# Minibinder design against a Spirosoma ArsR/SmtB family transcription factor

Target sequence: MPNLSIDRAADVLKAVAHPSRIRIVLALTQQASINVSSLQQQLQLEQSLLSQHLTKLKDKKILISQRQGSEIYYSLADPTVVDVLQLMLILTESKRKHRV

Starting binder sequence: ENTIEEKAVIFFEIIAKAVASASDDDDDDDDDDEAEALKFFLGILKELSDYIESTGANSSLRARLSKAINEVEEMLKAKMS

Computed backbone of the complex, before any changes:
Amino acid sequence: MPNLSIDRAADVLKAVAHPSRIRIVLALTQQASINVSSLQQQLQLEQSLLSQHLTKLKDKKILISQRQGSEIYYSLADPTVVDVLQLMLILTESKRKHRV
Amino acid sequence: ENTIEEKAVIFFEIIAKAVASASDDDDDDDDDDEAEALKFFLGILKELSDYIESTGANSSLRARLSKAINEVEEMLKAKMS
């Protein structure tokens, strides 16, 4: 948080502000590296749509890809995305204080 | 560690910058992508506005949130025209 660039955080937020892209990033916060086949299965996205979203996130340097054998794995490349998501979560949980 | 109000201000600044850069960028997103981003921002702005309103505090942030909500709603209307 102390070194969070507002400009970079805004770029990151804009890039993840899509239902499918937020789900990709959330999956990668819970599992450090996921191959394309597993992402497709978890998210139930058409392959061409998943590929478009992964390319956009990679172009913004939010994700990095690495070939491991015949598979391509994706990982989070920029910790700024975790910081942005944590802010969103904290603010929504404070509103939901009465949830049981 | 920042208070919840401080975190809300920081996050509002991030959203405001994201909205502003969407209108100033040369790198045009697909119309569907921009509309989805604006809907996402609007939802968060409204949740933040509800929180700040319930506290009765920080009238400056309340005013900024109100203005930002109106601006994003105008941007979404423009995309539907």

The target was an ArsR/SmtB family metalloregulator from an unclassified Spirosoma. The site combined hydrophobic residues near its N-terminus (Ile6, Ala9, Ala10, Leu13, Ala17) with others on a C-terminal helix (Leu87, Met88, Leu91), bordered by charged residues including Asp7, Lys14, Arg21 and Lys56. The 81-residue binder laid the first two of its three helices against the hydrophobic surface, while the acidic stretch joining them met the target's basic residues.

All structures and binding outcomes here were computational predictions, and none was measured. Substitutions always refer to the binder, and each mutant was made from and compared with the working design, the best one so far.

## 1. Phe11Lys + Glu13Arg + Phe41Leu

With Phe11Lys + Glu13Arg + Phe41Leu, the modelled interaction got much weaker. Binder Phe11 had rested against target Leu87, Met88 and Leu91, and binder Phe41 against target Leu13, Lys14 and Ala17, whereas binder Glu13 was peripheral. The mutant could not be placed reliably. Putting a charge into a hydrophobic patch at position 11 was a plausible cause, though not an isolated one.

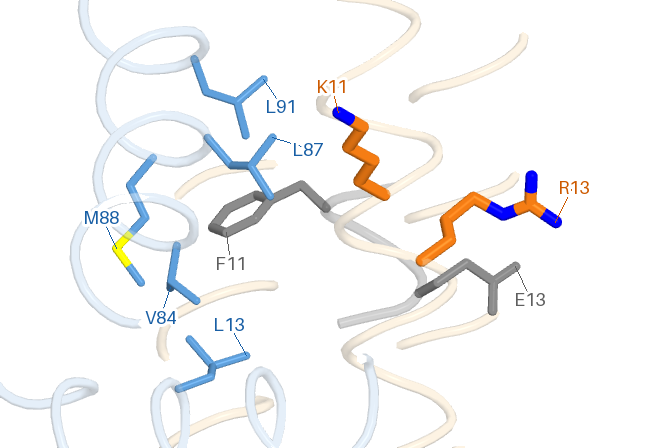
Phe11Lys and Glu13Arg, with old side chains in gray, new ones in orange, and target Leu13, Val84, Leu87, Met88 and Leu91 in blue. The close-ups each come from a single predicted structure, whose polar contacts are dashed; the discussion ignores those that don't recur across predictions.

## 2. Lys7Arg + Ile14Leu + Thr55Glu

Lys7Arg + Ile14Leu + Thr55Glu was predicted to be severely damaging, and no dependable complex emerged. On helix 1, binder Lys7 had met target Leu87, and binder Ile14 had fitted against target Ile6, Ala9 and Leu13. Binder Thr55 had no lasting contact. Leucine branches farther from the backbone than isoleucine, so it may have fitted poorly despite its similar size.

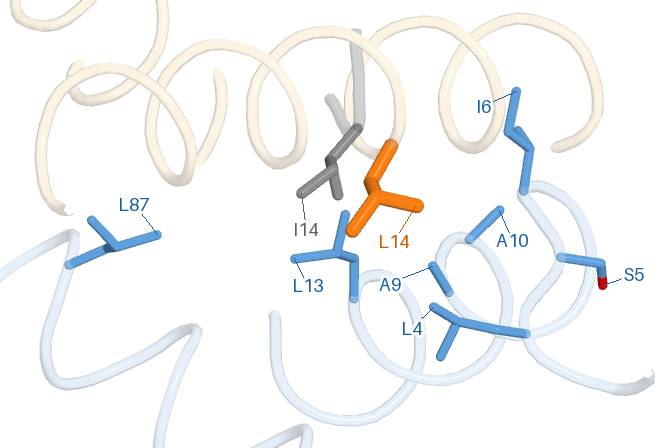
Ile14Leu among target residues including Ile6, Ala9, Ala10 and Leu13.

## 3. Asp25Gly + Tyr51Lys

Asp25Gly + Tyr51Lys greatly weakened the modelled interaction, leaving the binding arrangement uncertain. Asp25 in the binder's loop had formed a salt bridge with target Lys14, while binder Tyr51 on helix 2 had no consistent partner. Glycine removed that charge and probably loosened the loop, but the new lysine may also have contributed.

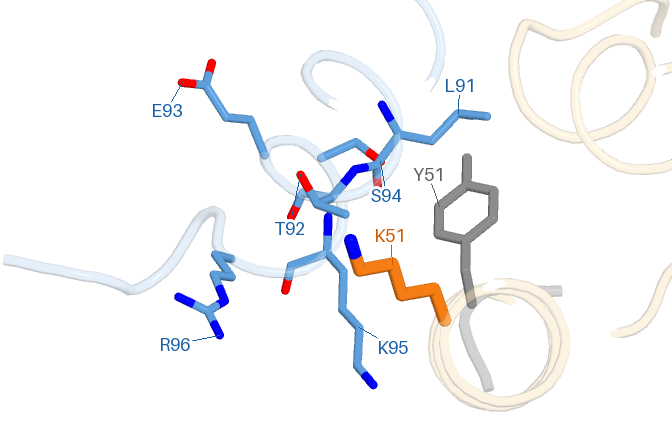
Tyr51Lys laid onto the earlier design's pose, beside target Leu91 through Arg96.

## 4. Lys7Arg + Ala22Ile + Asp28Ser

The modelled interaction got stronger with Lys7Arg + Ala22Ile + Asp28Ser, and this mutant became the working design. On helix 1, binder Ala22 had only grazed target Lys14, but the larger isoleucine lay against it. Binder Arg7 kept the contact with target Leu87, and loop position 28 had no steady partner before or after. Lysine's hydrocarbon stem can accept a hydrophobic neighbor, making Ala22Ile a reasonable but unproven explanation.

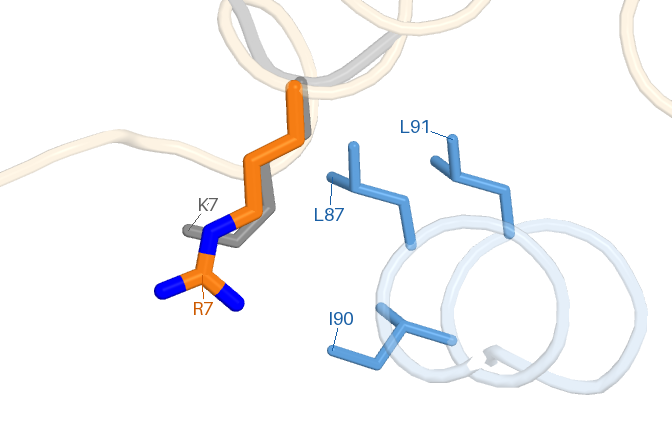
Lys7Arg beside target Leu87, Ile90 and Leu91.

## 5. Ala8Val + Glu13Gln + Ala18Val

Ala8Val + Glu13Gln + Ala18Val was predicted to be highly damaging. Binder positions 8 and 13 lost only faint contacts with target Leu91 and Ile6, respectively. Binder Ala18 had sat against target Ala10, and valine also reached target Leu13 and Lys14. Binder Arg7 gained target Ile90, but binder Phe41 lost target Lys14. The valine may have crowded a closely fitted spot.

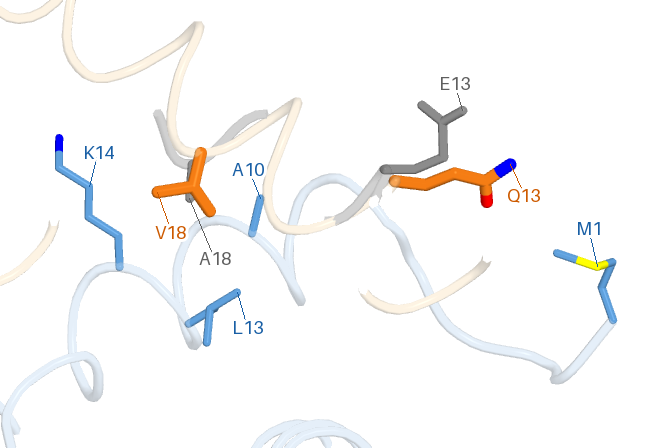
Ala18Val and Glu13Gln with target Met1, Ala10, Leu13 and Lys14.

## 6. Glu34Asn + Ala78Lys

Glu34Asn + Ala78Lys was predicted to be tolerated, with essentially no change, and was not carried forward. Neither original residue had engaged the target steadily. Binder Asn34 on helix 2 merely brushed target Lys14, and binder Lys78 on helix 3 found no partner, consistent with both lying outside the main interface.

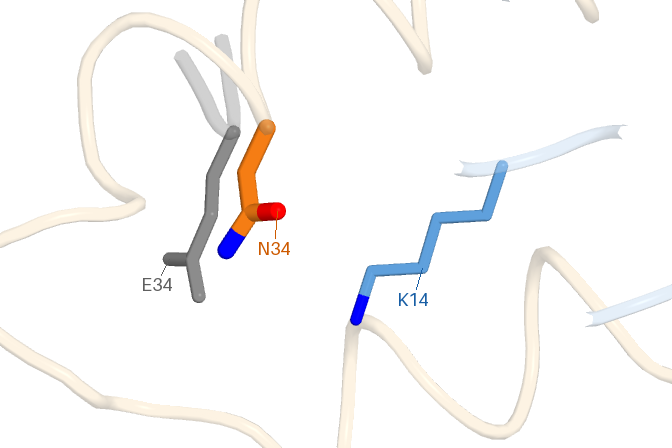
Glu34Asn near target Lys14.

## 7. Glu13Lys + Asp29Asn + Asp33Pro

After Glu13Lys + Asp29Asn + Asp33Pro, the modelled interaction was far weaker. Binder Asp33, early in helix 2, had formed salt bridges with target Arg21 and Lys56, which proline could not replace. The binder shifted, and its Phe40 lost target Met88. Contacts changed little at binder positions 13 and 29, the latter already unpaired in the working design. The lost bridges seemed the likeliest cause, although all three substitutions reduced negative charge.

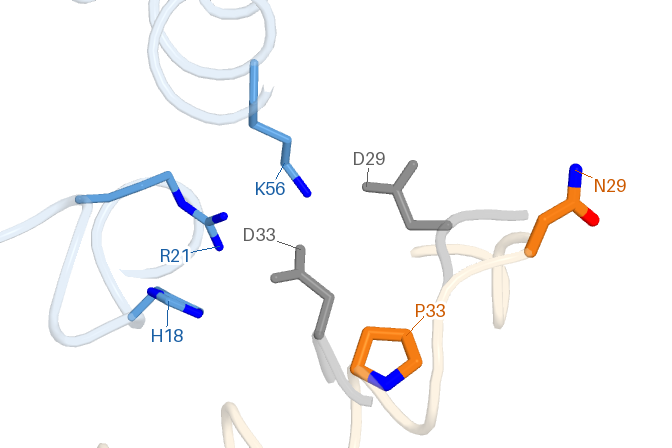
Asp33Pro and Asp29Asn with target His18, Arg21 and Lys56.

## 8. Ala18Val + Ser28Asp

Ala18Val + Ser28Asp made the modelled interaction much weaker. Binder Val18 again extended beyond target Ala10 to Leu13 and Lys14, and binder Phe41 again lost target Lys14. New contacts from binder Arg7 to target Ile90 and binder Tyr51 to target Ser94 did not compensate. Position 28 simply regained its starting residue, still without a partner, which strengthened the inference that valine was too bulky at 18.

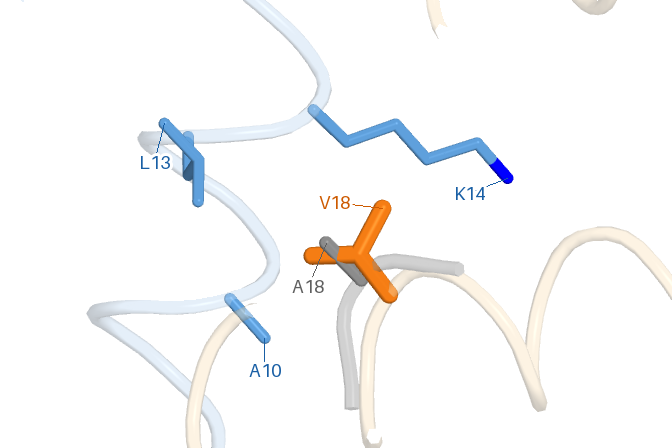
Ala18Val facing target Ala10, Leu13 and Lys14.

## 9. Phe11Tyr + Ala37Ser

The pair Phe11Tyr + Ala37Ser was predicted to be very damaging. Binder Tyr11 kept target Leu87 but lost Met88 and Leu91, and binder Arg7 came away from target Leu87. On helix 2, binder Ser37 turned a glancing contact into a hydrogen bond to the backbone of target Ala17, and binder Ala18 gained target Leu13. The tyrosine hydroxyl may have suited the hydrophobic patch poorly enough to outweigh these gains.

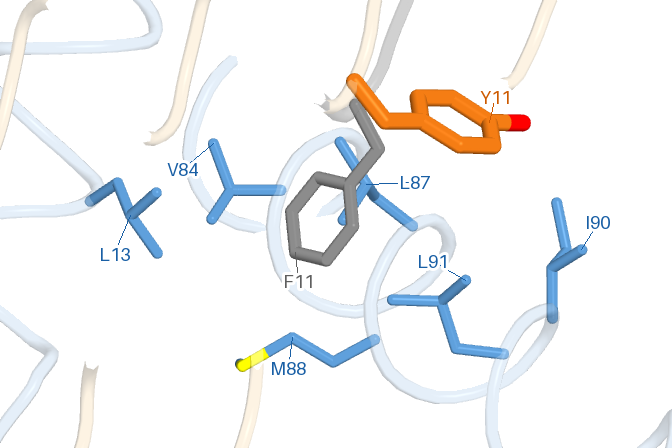
Phe11Tyr among target residues including Leu87, Met88, Ile90 and Leu91.

## 10. Ala8Val + Phe41Leu

Ala8Val + Phe41Leu was predicted to be advantageous and became the working design. Binder Leu41 retained target Leu13 and Ala17 while giving up Lys14. Binder position 8 exchanged a light touch on target Leu91 for one on Ile90, which binder Arg7 now also engaged. The helices may have settled more comfortably, but the contacts did not clearly explain the gain. Both substitutions had appeared in weaker mutants (1 and 5), suggesting that their companions had caused those losses.

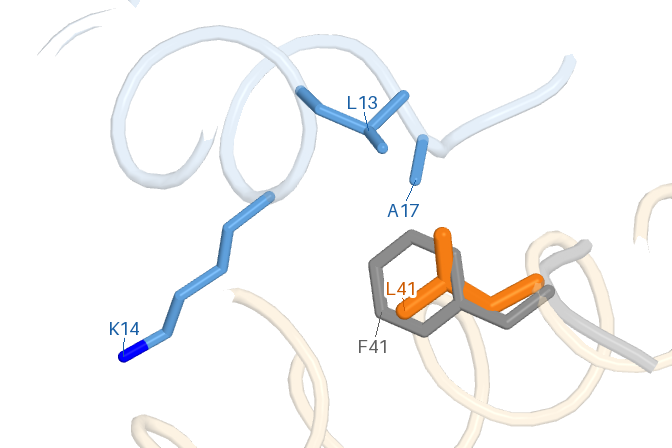
Phe41Leu beside target Leu13, Lys14 and Ala17.

## 11. Ile10Phe + Phe11Thr + Lys17Asp

The modelled interaction weakened sharply with Ile10Phe + Phe11Thr + Lys17Asp. Binder Phe10 made firmer contact with target Leu4, Ile6 and Leu87, but the small binder Thr11 only skimmed target Leu87 and Ile90. At binder position 17, a salt bridge with target Asp7 became a close approach of like charges. Binder Ile44 gained target Met88, while binder Arg7, Asp30 and Glu36 lost target Leu87, Lys56 and Pro19, respectively. Lost hydrophobic cover and charge repulsion were both plausible causes.

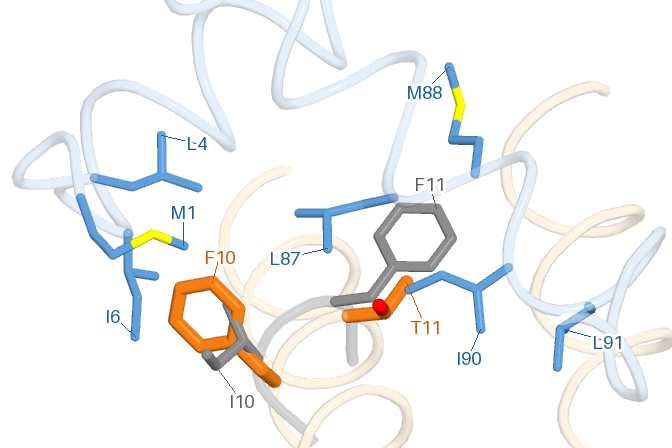
Ile10Phe and Phe11Thr with target residues including Leu4, Ile6, Leu87, Met88 and Leu91.

## 12. Ala18Pro + Asp25Tyr + Glu47Lys

Ala18Pro + Asp25Tyr + Glu47Lys was predicted to be severely damaging and gave no trustworthy bound structure. Proline could have distorted helix 1 where binder Ala18 had met target Ala10. The other substitutions removed the acids from salt bridges joining binder Asp25 to target Lys14 and binder Glu47 to target Lys95. Any of these might have been enough.

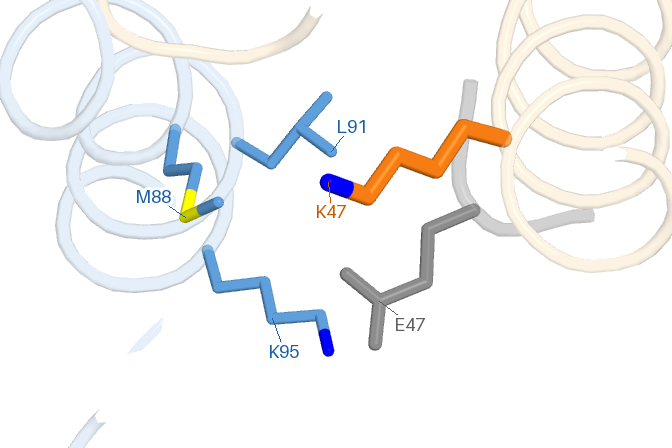
Glu47Lys laid onto the earlier design's pose, with target Met88, Leu91 and Lys95.

## 13. Ile10Ser + Phe11Ile + Tyr51Leu

A much weaker modelled interaction followed Ile10Ser + Phe11Ile + Tyr51Leu. Binder Ile11 held target Leu87 but no longer reached Met88 or Leu91. Binder position 10 lost its faint contacts, while binder Leu51 still met target Ser94. Binder Arg7 lost target Leu87, and target Ile6 contacted binder Lys17 instead of Ile14. Hydrophobicity alone appeared insufficient at position 11, where the ring's reach probably mattered too.

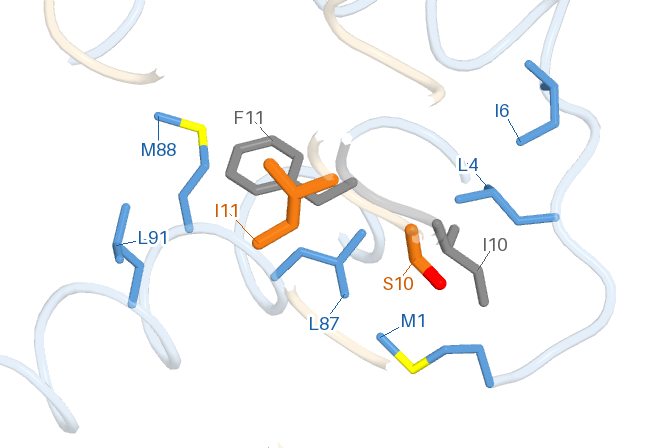
Phe11Ile and Ile10Ser with target residues including Ile6, Leu87, Met88 and Leu91.

## 14. Ile14Leu + Lys17Ile + Phe40Asn

Ile14Leu + Lys17Ile + Phe40Asn was predicted to be highly damaging, and the binder's placement became uncertain. Binder Ile14 had covered target Ile6, Ala9, Ala10 and Leu13, binder Lys17 had paired with target Asp7, and binder Phe40 had leaned on target Ala17 and His18. The effects of changing shape, charge and aromatic surface together could not be separated.

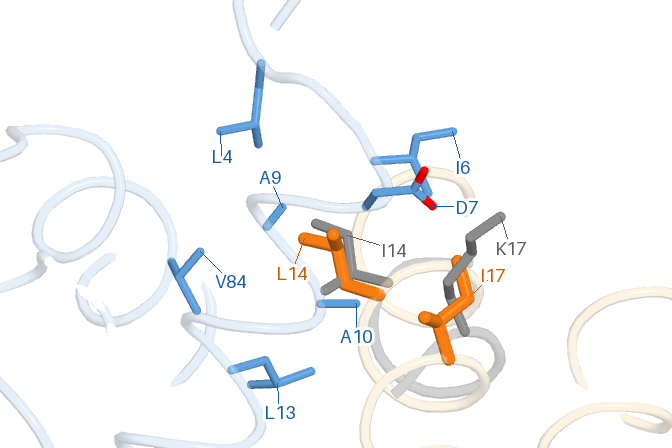
Ile14Leu and Lys17Ile with target residues including Leu4, Ile6, Asp7, Ala10 and Leu13.

## 15. Ile14Leu + Lys17Ile + Glu36Gly

With Ile14Leu + Lys17Ile + Glu36Gly, the modelled interaction got far weaker. Binder Leu14 lost target Leu13, which binder Phe11 picked up. Binder Ile17 lay against target Ile6 and Ala10 but could not bridge to Asp7. Glycine at binder position 36 gave up target His18 and Pro19 and scarcely reached Ala17. Keeping binder Phe40 thus did not rescue this combination, in which every substitution cost contact.

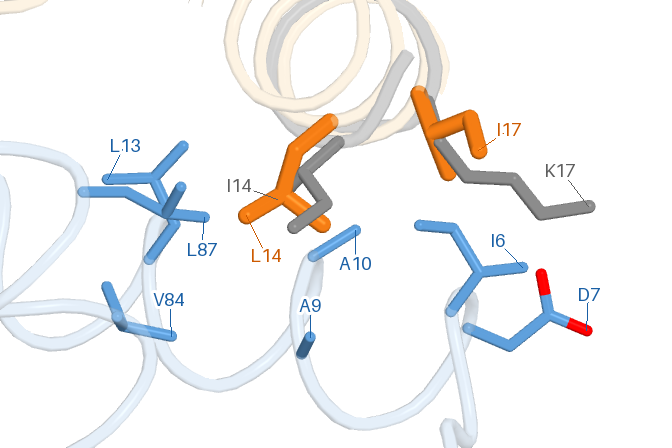
Ile14Leu and Lys17Ile with target residues including Ile6, Asp7, Ala9, Ala10 and Leu13.

## 16. Ile14Leu + Ser60Ala

Ile14Leu + Ser60Ala was predicted to be very damaging. Binder Leu14 kept target Ala9, Ala10 and Leu13 but lost Ile6, which binder Lys17 picked up. Binder position 60 on helix 3 had no steady target contact either way, so Ile14Leu was the likelier cause, although an effect on folding remained possible. Here and in mutant 15, leucine seemed unable to span target Ile6 and Leu13 at once.

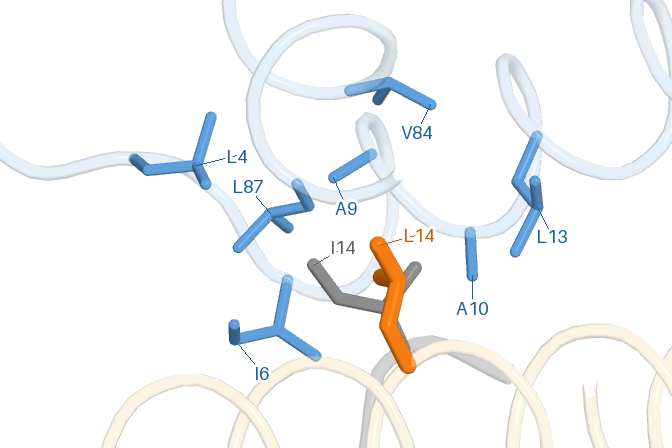
Ile14Leu with target residues including Ile6, Ala9, Ala10, Leu13 and Val84.

## The resulting design

The best design was mutant 10, carrying Lys7Arg + Ala8Val + Ala22Ile + Asp28Ser + Phe41Leu relative to the start. Its modelled interaction was far stronger than the starting binder's, and its interface was confidently predicted.

Final binder sequence: ENTIEERVVIFFEIIAKAVASISDDDDSDDDDDEAEALKFLLGILKELSDYIESTGANSSLRARLSKAINEVEEMLKAKMS

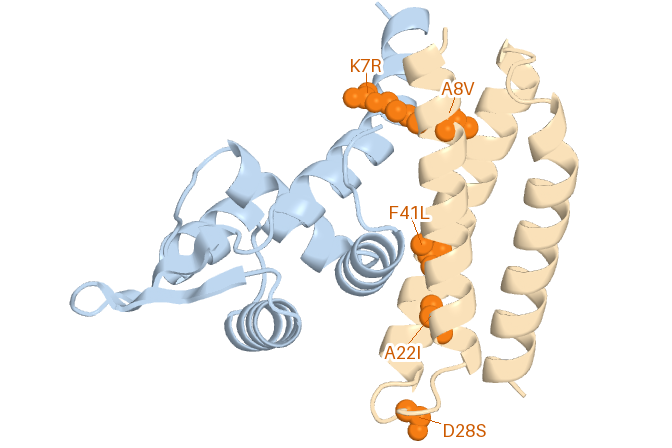
The whole final complex, with the target in pale blue, the binder in pale orange, and side chains that differ from the start as orange spheres.

## What this target wants from a binder

The predictions favored a closely fitted hydrophobic face on binder helix 1: phenylalanine at 11 against target Leu87, Met88 and Leu91, isoleucine at 14 spanning target Ile6 and Leu13, and a small alanine at 18 opposite target Ala10. Binder Ile15, Phe40, Leu41 and Leu48 extended that surface. Binder Arg7, Val8, Ile22, Ser28 and Leu41 arrived in favorable combinations, so their individual value remained unknown.

Around this core, the predictions favored complementary charges: binder Lys17 for target Asp7, binder Asp25 for target Lys14, binder Asp30 and Asp33 for the target's Arg21 and Lys56 patch, and binder Glu47 for target Lys95. Binder positions 34 and 78 tolerated the changes tried.

Although no substitution was tested alone, the predictions argued against lysine, tyrosine, threonine or isoleucine at binder position 11, leucine at 14, valine or proline at 18, and removing or reversing the charges that formed salt bridges.